The surface in question combines helices rich in leucine with nearby loops and a bit of strand, where lysines, serines and an aspartate add polar character. It belongs to an archaeal SCP2 domain-containing protein, and the binder is a nanobody.

Target sequence, possibly one domain of the protein: MKDTLQQLVLKVNKKFQDDPKYREKLKDVKKSVNLEFDGKDNYHFYLENAHLSDVEEGKIDADVNVMVSSEVFSKILSKEIDPLTAYLTKQIKIKASLMDKLLISDLLK

Starting nanobody: EVQLLESGGGEVQPGGSLRLSCAASGSGSKSYFSSWYRQAPGKQREWVSTIIFDGRILYAESVKGRFTISRDNAKNTLYLQMSSLRAEDTAVYYCAREEEGPDGKTEPLKYWGQGTLVTVKP

Here is the predicted structure of the unmutated complex.
Amino acid sequence: MKDTLQQLVLKVNKKFQDDPKYREKLKDVKKSVNLEFDGKDNYHFYLENAHLSDVEEGKIDADVNVMVSSEVFSKILSKEIDPLTAYLTKQIKIKASLMDKLLISDLLK
Amino acid sequence: EVQLLESGGGEVQPGGSLRLSCAASGSGSKSYFSSWYRQAPGKQREWVSTIIFDGRILYAESVKGRFTISRDNAKNTLYLQMSSLRAEDTAVYYCAREEEGPDGKTEPLKYWGQGTLVTVKP
């Protein structure tokens, strides 16, 4: 799972580099993210200056906390299911501000 | 505290139409995610449709093209226009809201109405 998350981080960082609207929107944003997979495996990374850090193992008390199964996460990454639809059907649990939830959905498109 | 009251249910023939309403009352809360769910007898509750505060609209695949969600912010009322109704649409329909928690984070679907029954006759 760590390698899968690291590939996602690289993909999102490329999106930030390619689209000036994200750099302007996110220039003053500082957030932490924790993902818990299958009720046990935790990874975290940071968003600062429109850049995601490398993925680290371990659980933190983050600004954005995501709880999901590995199976559902793979479906979201392969675009089998829309992230907001997954949230509304309770296939993924996200504890974050509303604006951060909408940002996550946009970044995964 | 927000109170939600659904109305507009009833009996209808297949192919018919109904419009459900959900009136919200109570102190000060703003609707971030406003949703319809439904529950047929003996089945688990399922998501039907959501309208987000920024205007985005989402539908379950089973109702897409037949149901339309809308809202009237002045009346603090959520609507579900149902058309081309089928027997499988028979259920108690609930509205629900996601509300901001004390830590500034939203909590999923904390408040629910009592439901309104829609029956599509065979």

All structures here, and all verdicts on whether an edit helps, hurts or leaves binding alone, are computed rather than measured. Every edit is on the binder, and each mutant is built from and compared with the running best.

The first mutant changes aspartate 54 to asparagine in CDR2, plus threonine 106 to glycine and leucine 109 to lysine in CDR3. The starting nanobody cannot be placed reliably on the target, so the old contacts are unknown. The mutant scores above it and becomes the running best. None of the new residues touches the target consistently, so contacts don't explain the gain.

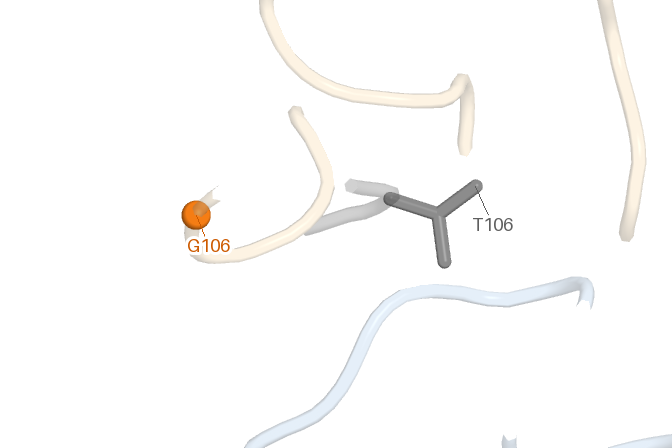
Threonine 106 to glycine, with the old binder overlaid on the new pose (old side chain gray, new orange) and no target residue, blue in other close-ups, near enough to draw. The close-ups each come from a single predicted structure, whose polar contacts are dashed; the text goes by what most predictions agree on, which may be fewer bonds.

Next comes phenylalanine 33 to isoleucine in CDR1, where the ring lies against target Tyr87, Leu88, Leu98 and Leu102. This edit is predicted to boost binding and is kept. Isoleucine retains only target Leu98, and binder Tyr32 loses its packing, but binder Glu107 gains a hydrogen bond to the target's Ala96 backbone and a salt bridge to its Lys101. The smaller side chain may let CDR3 settle differently.

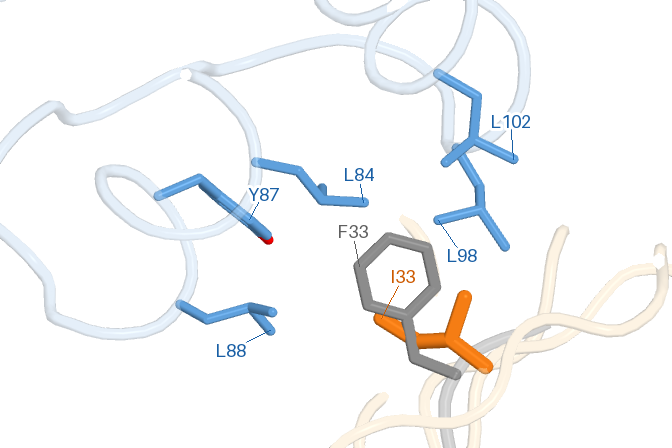
Phenylalanine 33 to isoleucine, with target Tyr87, Leu88, Leu98 and Leu102.

Serine 31 to lysine in CDR1 comes with glutamate 100 to lysine and proline 108 to leucine in CDR3. Ser31 grazes target Leu98 and Met99, Glu100 hydrogen-bonds to their backbone, and both Glu100 and Pro108 rest on target Ser97 and Leu98. The mutant ranks far worse, with no dependable pose. Lysine cannot accept hydrogen bonds as glutamate does, which is one plausible cause.

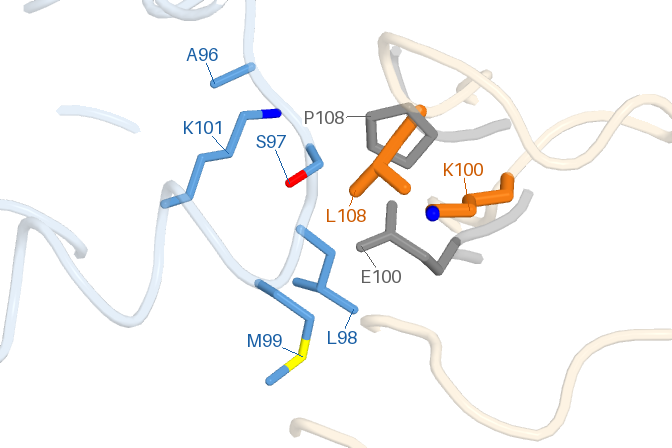
Proline 108 to leucine and glutamate 100 to lysine, with target Ser97, Leu98 and Met99.

Another mutant combines serine 31 to arginine, isoleucine 33 to phenylalanine and, in CDR3, glycine 101 to serine. Ser31 skims target Leu98 and Met99, Ile33 meets that same leucine, and Gly101 has no regular partner. The set is predicted to stabilize the complex and becomes the running best. Arg31 lies on target Met99, Phe33 covers target Leu98 and Leu102, and binder Phe53 also reaches Leu98. Fuller cover of this greasy patch may be the reason, though no edit is isolated.

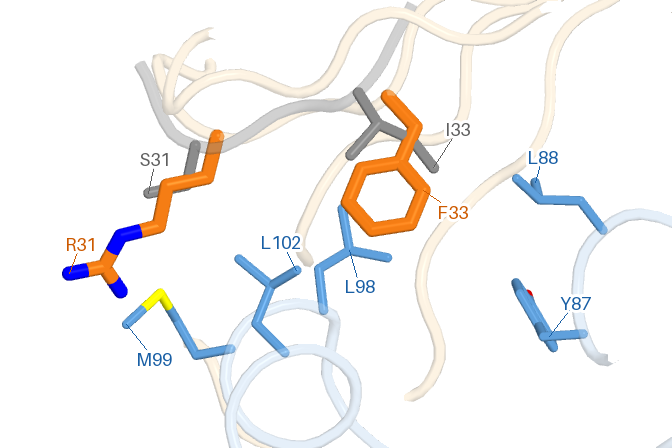
Isoleucine 33 to phenylalanine and serine 31 to arginine, with target Leu98, Met99 and Leu102.

Now take arginine 31 to serine, serine 34 to threonine and glycine 106 to threonine. Arg31 rests on target Met99, Ser34 in CDR1 has no lasting contact, and Gly106 brushes target Ser97. This scores below the running best. Ser31 hardly reaches the target, neither threonine engages it, and binder Phe53 leaves target Leu98, suggesting thinner hydrophobic cover.

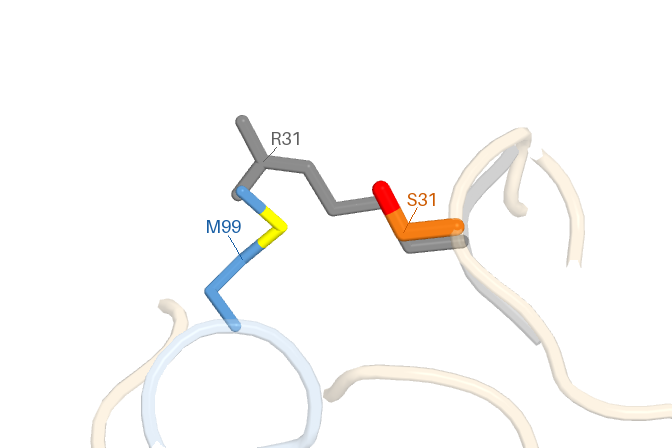
Arginine 31 to serine, with target Met99.

Phenylalanine 33 to leucine, isoleucine 52 to tryptophan (CDR2) and proline 108 to tryptophan replace residues that together cover target Ser97, Leu98 and Leu102. The result ranks far worse. Trp52 spreads across target Leu84, Leu98, Lys101 and Leu102, but Leu33 and Trp108 make only glancing contact, and binder Glu100 loses its backbone hydrogen bonds. The added bulk probably displaces CDR3.

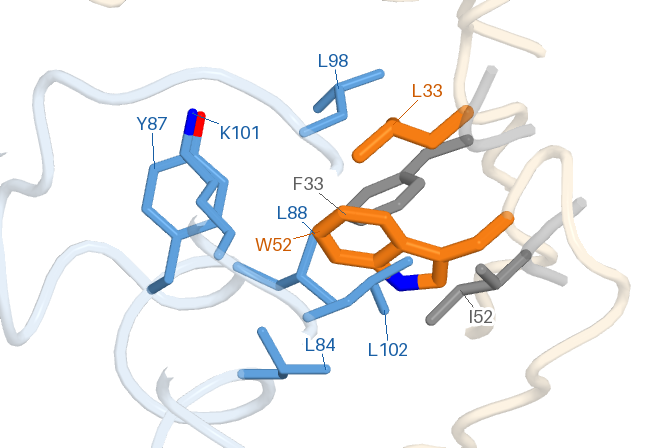
Isoleucine 52 to tryptophan and phenylalanine 33 to leucine, with target Leu84, Leu98, Lys101 and Leu102.

Arginine 31 to tyrosine, phenylalanine 33 to leucine and isoleucine 52 to valine alter the side chains over target Leu98, Met99 and Leu102. Predicted binding is essentially unchanged, and the running best stays. Each replacement keeps its predecessor's partners, so these positions seem to tolerate some variety in shape.

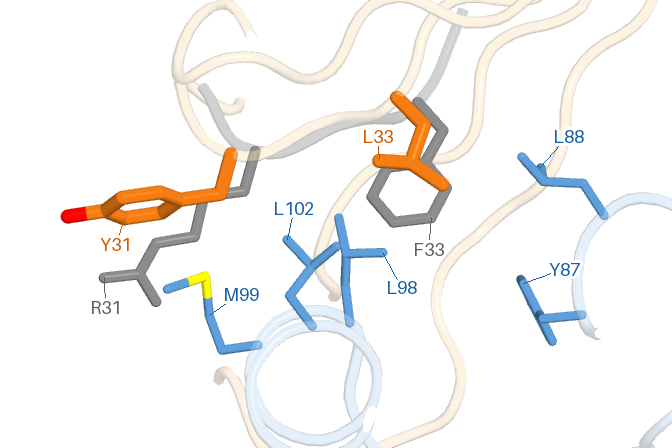
Phenylalanine 33 to leucine and arginine 31 to tyrosine, with target Leu98, Met99 and Leu102.

Serine 35 to arginine changes a CDR1 residue that just reaches target Leu88. It is predicted to diminish binding sharply. The arginine packs against that leucine, and binder Glu98 gains a salt bridge to target Lys101, so the contacts don't account for the drop. Perhaps a large charged group is costly to bury here.

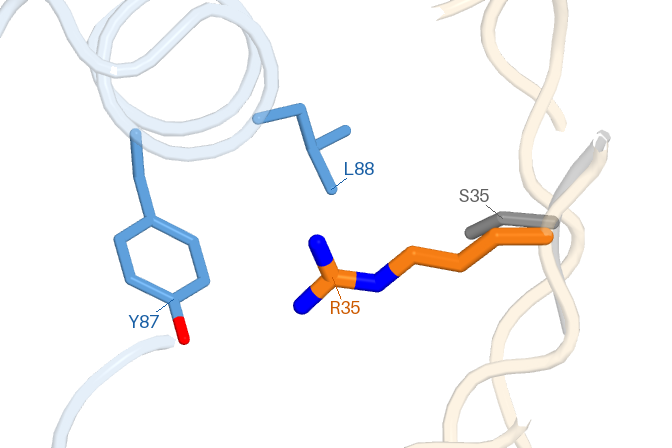
Serine 35 to arginine, with target Tyr87 and Leu88.

Tyrosine 32 to isoleucine (CDR1) is joined by glutamate 100 to phenylalanine and glycine 106 to glutamine. Tyr32 and Gly106 lightly touch target Leu98 and Ser97 respectively, while Glu100 holds the target backbone. This mutant scores far below the running best. Phe100 meets target Leu98 without hydrogen bonding, and the other new residues make no lasting contact. The missing backbone bonds are a likely cause.

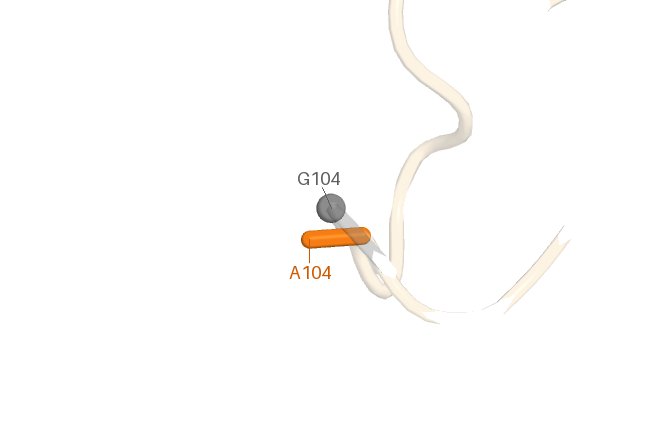
Glycine 104 to alanine, with no target residue near enough to draw.



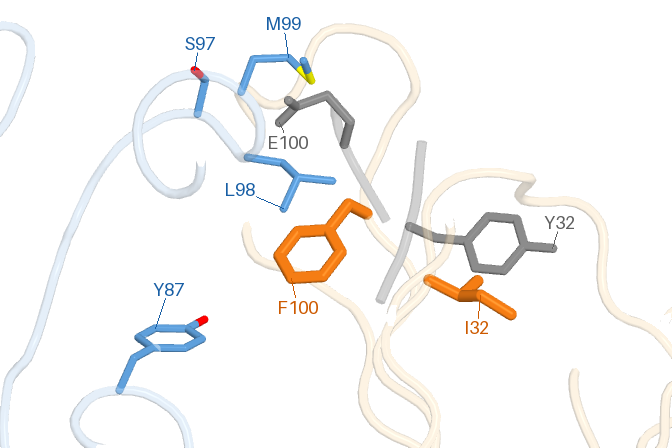
Glutamate 100 to phenylalanine and tyrosine 32 to isoleucine, with target Ser97, Leu98 and Met99.

The mutant made just before that one, from the same running best, is glycine 104 to alanine, at a CDR3 position that grazes target Ser97. It ranks about level and is not kept. Alanine makes the same faint contact, so its methyl group apparently matters little.

Arginine 31 to phenylalanine, isoleucine 52 to valine and proline 108 to glutamate affect contacts with target Met99, Leu102 and the Ser97–Leu98 pair, respectively. They are predicted to destabilize the complex greatly. Glu108 hydrogen-bonds to target Tyr87 and pairs with target Lys101, but binder Glu98 loses that tyrosine, binder Glu100 loses its bond to target Met99, and Phe31 disengages. The new carboxylate may compete with the existing polar network.

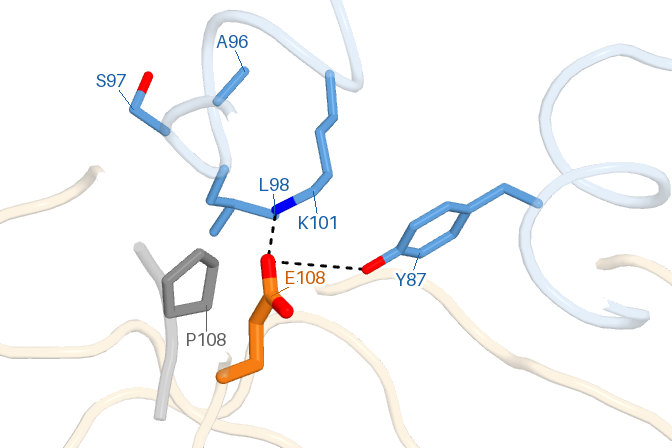
Proline 108 to glutamate, with target Tyr87, Ser97, Leu98 and Lys101.

Glutamate 100 to phenylalanine now appears alone, replacing the residue bonded to the backbone of target Leu98 and Met99. It ranks far worse. The ring finds target Tyr87, Leu98 and Lys101 but cannot make those bonds. Backbone NH groups at the start of a helix often lack partners, which would explain why a carboxylate suits this spot better than extra hydrophobic surface.

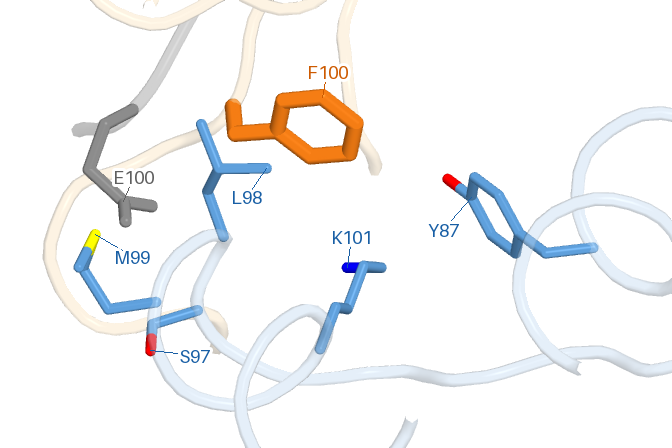
Glutamate 100 to phenylalanine, with target Tyr87, Leu98, Met99 and Lys101.

Threonine 50 to phenylalanine and arginine 56 to asparagine in CDR2 accompany glutamate 98 to methionine in CDR3. Thr50 sits on target Leu88, Arg56 forms a salt bridge with target Asp82 and a hydrogen bond with target Ser105, and Glu98 hydrogen-bonds to target Tyr87. Predicted binding diminishes steeply. Phe50 and Met98 preserve the packing, but those polar links all vanish, which probably drives the loss.

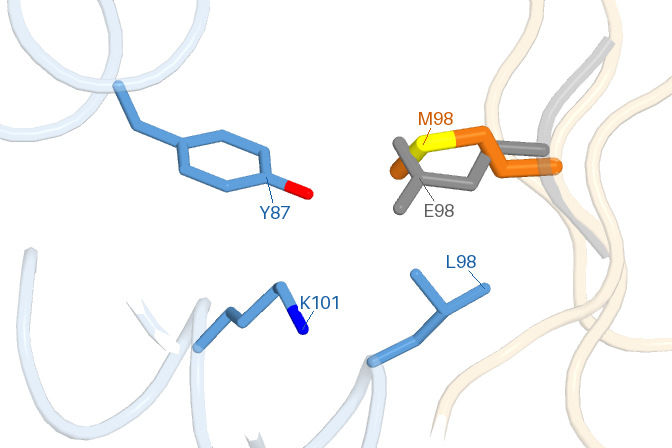
Glutamate 98 to methionine, with target Tyr87, Leu98 and Lys101.

Consider arginine 56 to tyrosine, glutamate 98 to tyrosine and proline 108 to isoleucine. The old residues supply the same polar links, plus packing against target Ser97 and Leu98. The mutant scores far below the running best and cannot be placed with confidence. Losing both charges along with the proline's rigidity may be too much.

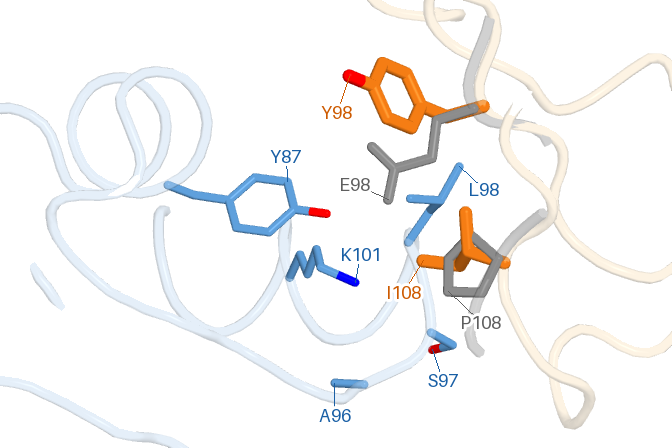
Glutamate 98 to tyrosine and proline 108 to isoleucine, overlaid on the earlier design's pose, with target Tyr87, Ser97 and Leu98.

Arginine 31 to tryptophan, glutamate 99 to leucine (CDR3) and glycine 106 to histidine follow. Arg31 leans on target Met99, while Glu99 and Gly106 skim target Leu98 and Ser97. The complex is predicted to be strongly destabilized. Trp31 finds no stable partner, Leu99 and His106 remain peripheral, and binder Glu98 lets go of target Tyr87, hinting at a shifted CDR3.

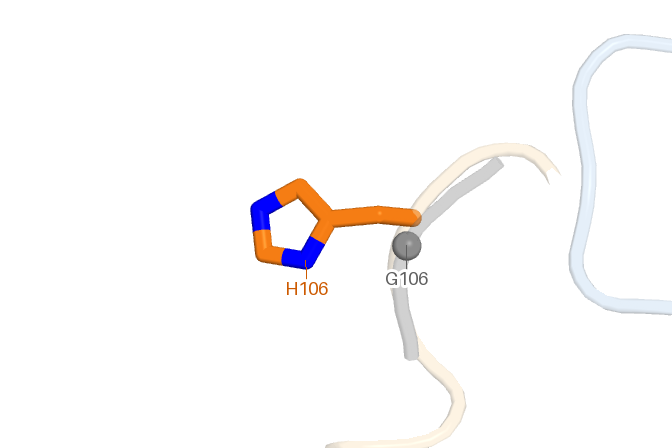
Glycine 106 to histidine, with no target residue near enough to draw.

Glutamate 98 to methionine, glutamate 100 to methionine and proline 108 to glycine change the CDR3 residues facing target Tyr87 and Ser97 through Met99. This ranks far worse, and no reliable pose emerges. Methionine is a poor stand-in for a hydrogen-bonding carboxylate, and glycine probably loosens the loop.

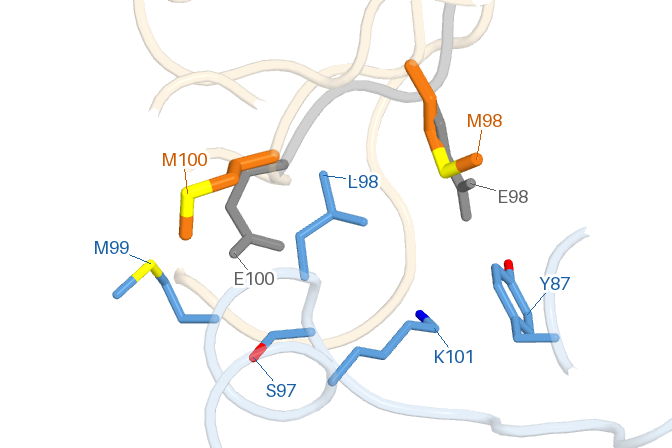
Glutamate 100 to methionine and glutamate 98 to methionine, with target Tyr87, Ser97, Leu98 and Met99.

Arginine 31 to phenylalanine is combined with phenylalanine 53 to tyrosine (CDR2) and glutamate 98 to methionine. Arg31 touches target Met99, Phe53 spans target Leu98, Met99 and Leu102, and Glu98 holds target Tyr87. The set is predicted to diminish binding substantially. Phe31 has no consistent contact, Tyr53 gives up target Leu98, and Met98 loses target Tyr87. Any of these could contribute.

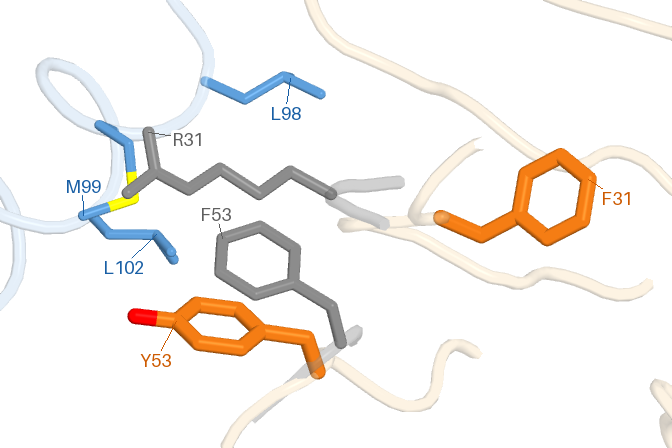
Phenylalanine 53 to tyrosine and arginine 31 to phenylalanine, with target Leu98, Met99 and Leu102.

Arginine 31 to serine, phenylalanine 33 to isoleucine and glutamate 107 to aspartate (CDR3) shorten side chains that reach target Met99, the Leu98–Leu102 pair and Lys95, respectively. The mutant scores far below the running best. Ser31 and Asp107 only graze the surface, Ile33 keeps just target Leu98, and binder Pro108 leaves target Ser97. Since Ile33 helps in an earlier background, the cause may lie in the other edits or the combination.

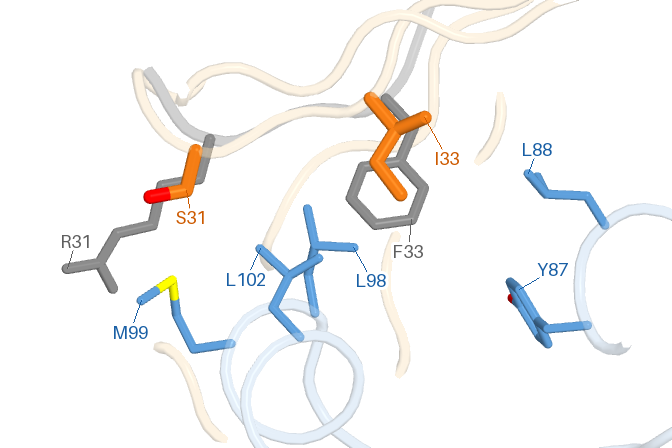
Phenylalanine 33 to isoleucine and arginine 31 to serine, with target Leu98, Met99 and Leu102.

Phenylalanine 33 to tryptophan, phenylalanine 53 to isoleucine and glutamate 100 to tyrosine replace the rings over target Leu98 and Leu102 and the carboxylate on the target backbone. This ranks far worse. Trp33 adds target Tyr87 and Leu88, and Tyr100 hydrogen-bonds to target Lys101. However, the backbone bonds go, and binder positions 33, 52 and 53 all leave target Leu102, losses that likely outweigh the gains.

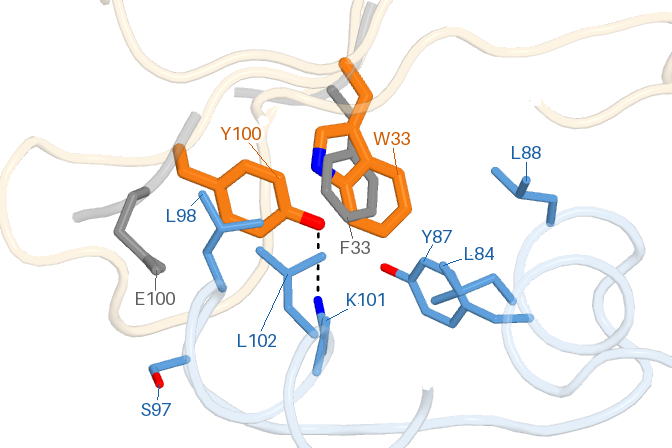
Phenylalanine 33 to tryptophan and glutamate 100 to tyrosine, with target Tyr87, Leu88, Leu98 and Lys101.

The overall best is the fourth mutant, which ranks far better than the start and has a confidently predicted interface. It carries serine 31 to arginine, aspartate 54 to asparagine, glycine 101 to serine, threonine 106 to glycine and leucine 109 to lysine, with position 33 back at phenylalanine.

Final sequence: EVQLLESGGGEVQPGGSLRLSCAASGSGSKRYFSSWYRQAPGKQREWVSTIIFNGRILYAESVKGRFTISRDNAKNTLYLQMSSLRAEDTAVYYCAREEESPDGKGEPKKYWGQGTLVTVKP

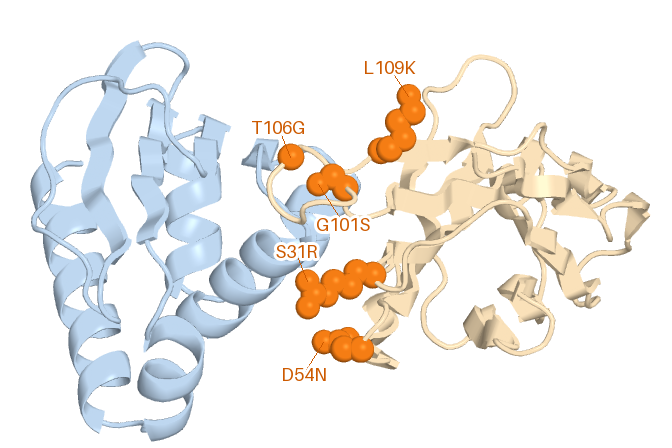
The whole final complex, with the target pale blue, the binder pale orange and side chains that differ from the start as orange spheres.

For this target, the predictions favor moderately sized hydrophobic side chains over its Leu98, Met99 and Leu102. Binder Phe33, Ile52 and Phe53 provide them, helped by the long chain of Arg31, and the combination of Tyr31, Leu33 and Val52 does about as well. Binder Trp47, Thr50 and Leu58 cover the target helix around Leu84 and Leu88, although positions 47 and 58 are never varied.

Around that core, the predictions favor specific polar partners. The clearest is binder Glu100 on the backbone of target Leu98 and Met99. Combined edits also point to binder Glu98 at target Tyr87, binder Arg56 at target Asp82 and Ser105, binder Glu107 along target Lys95, and binder Pro108 against target Ser97 and Leu98. They argue against an aromatic ring at binder position 100, arginine at 35, and added bulk that gains contacts at the expense of the CDR3 hydrogen bonds.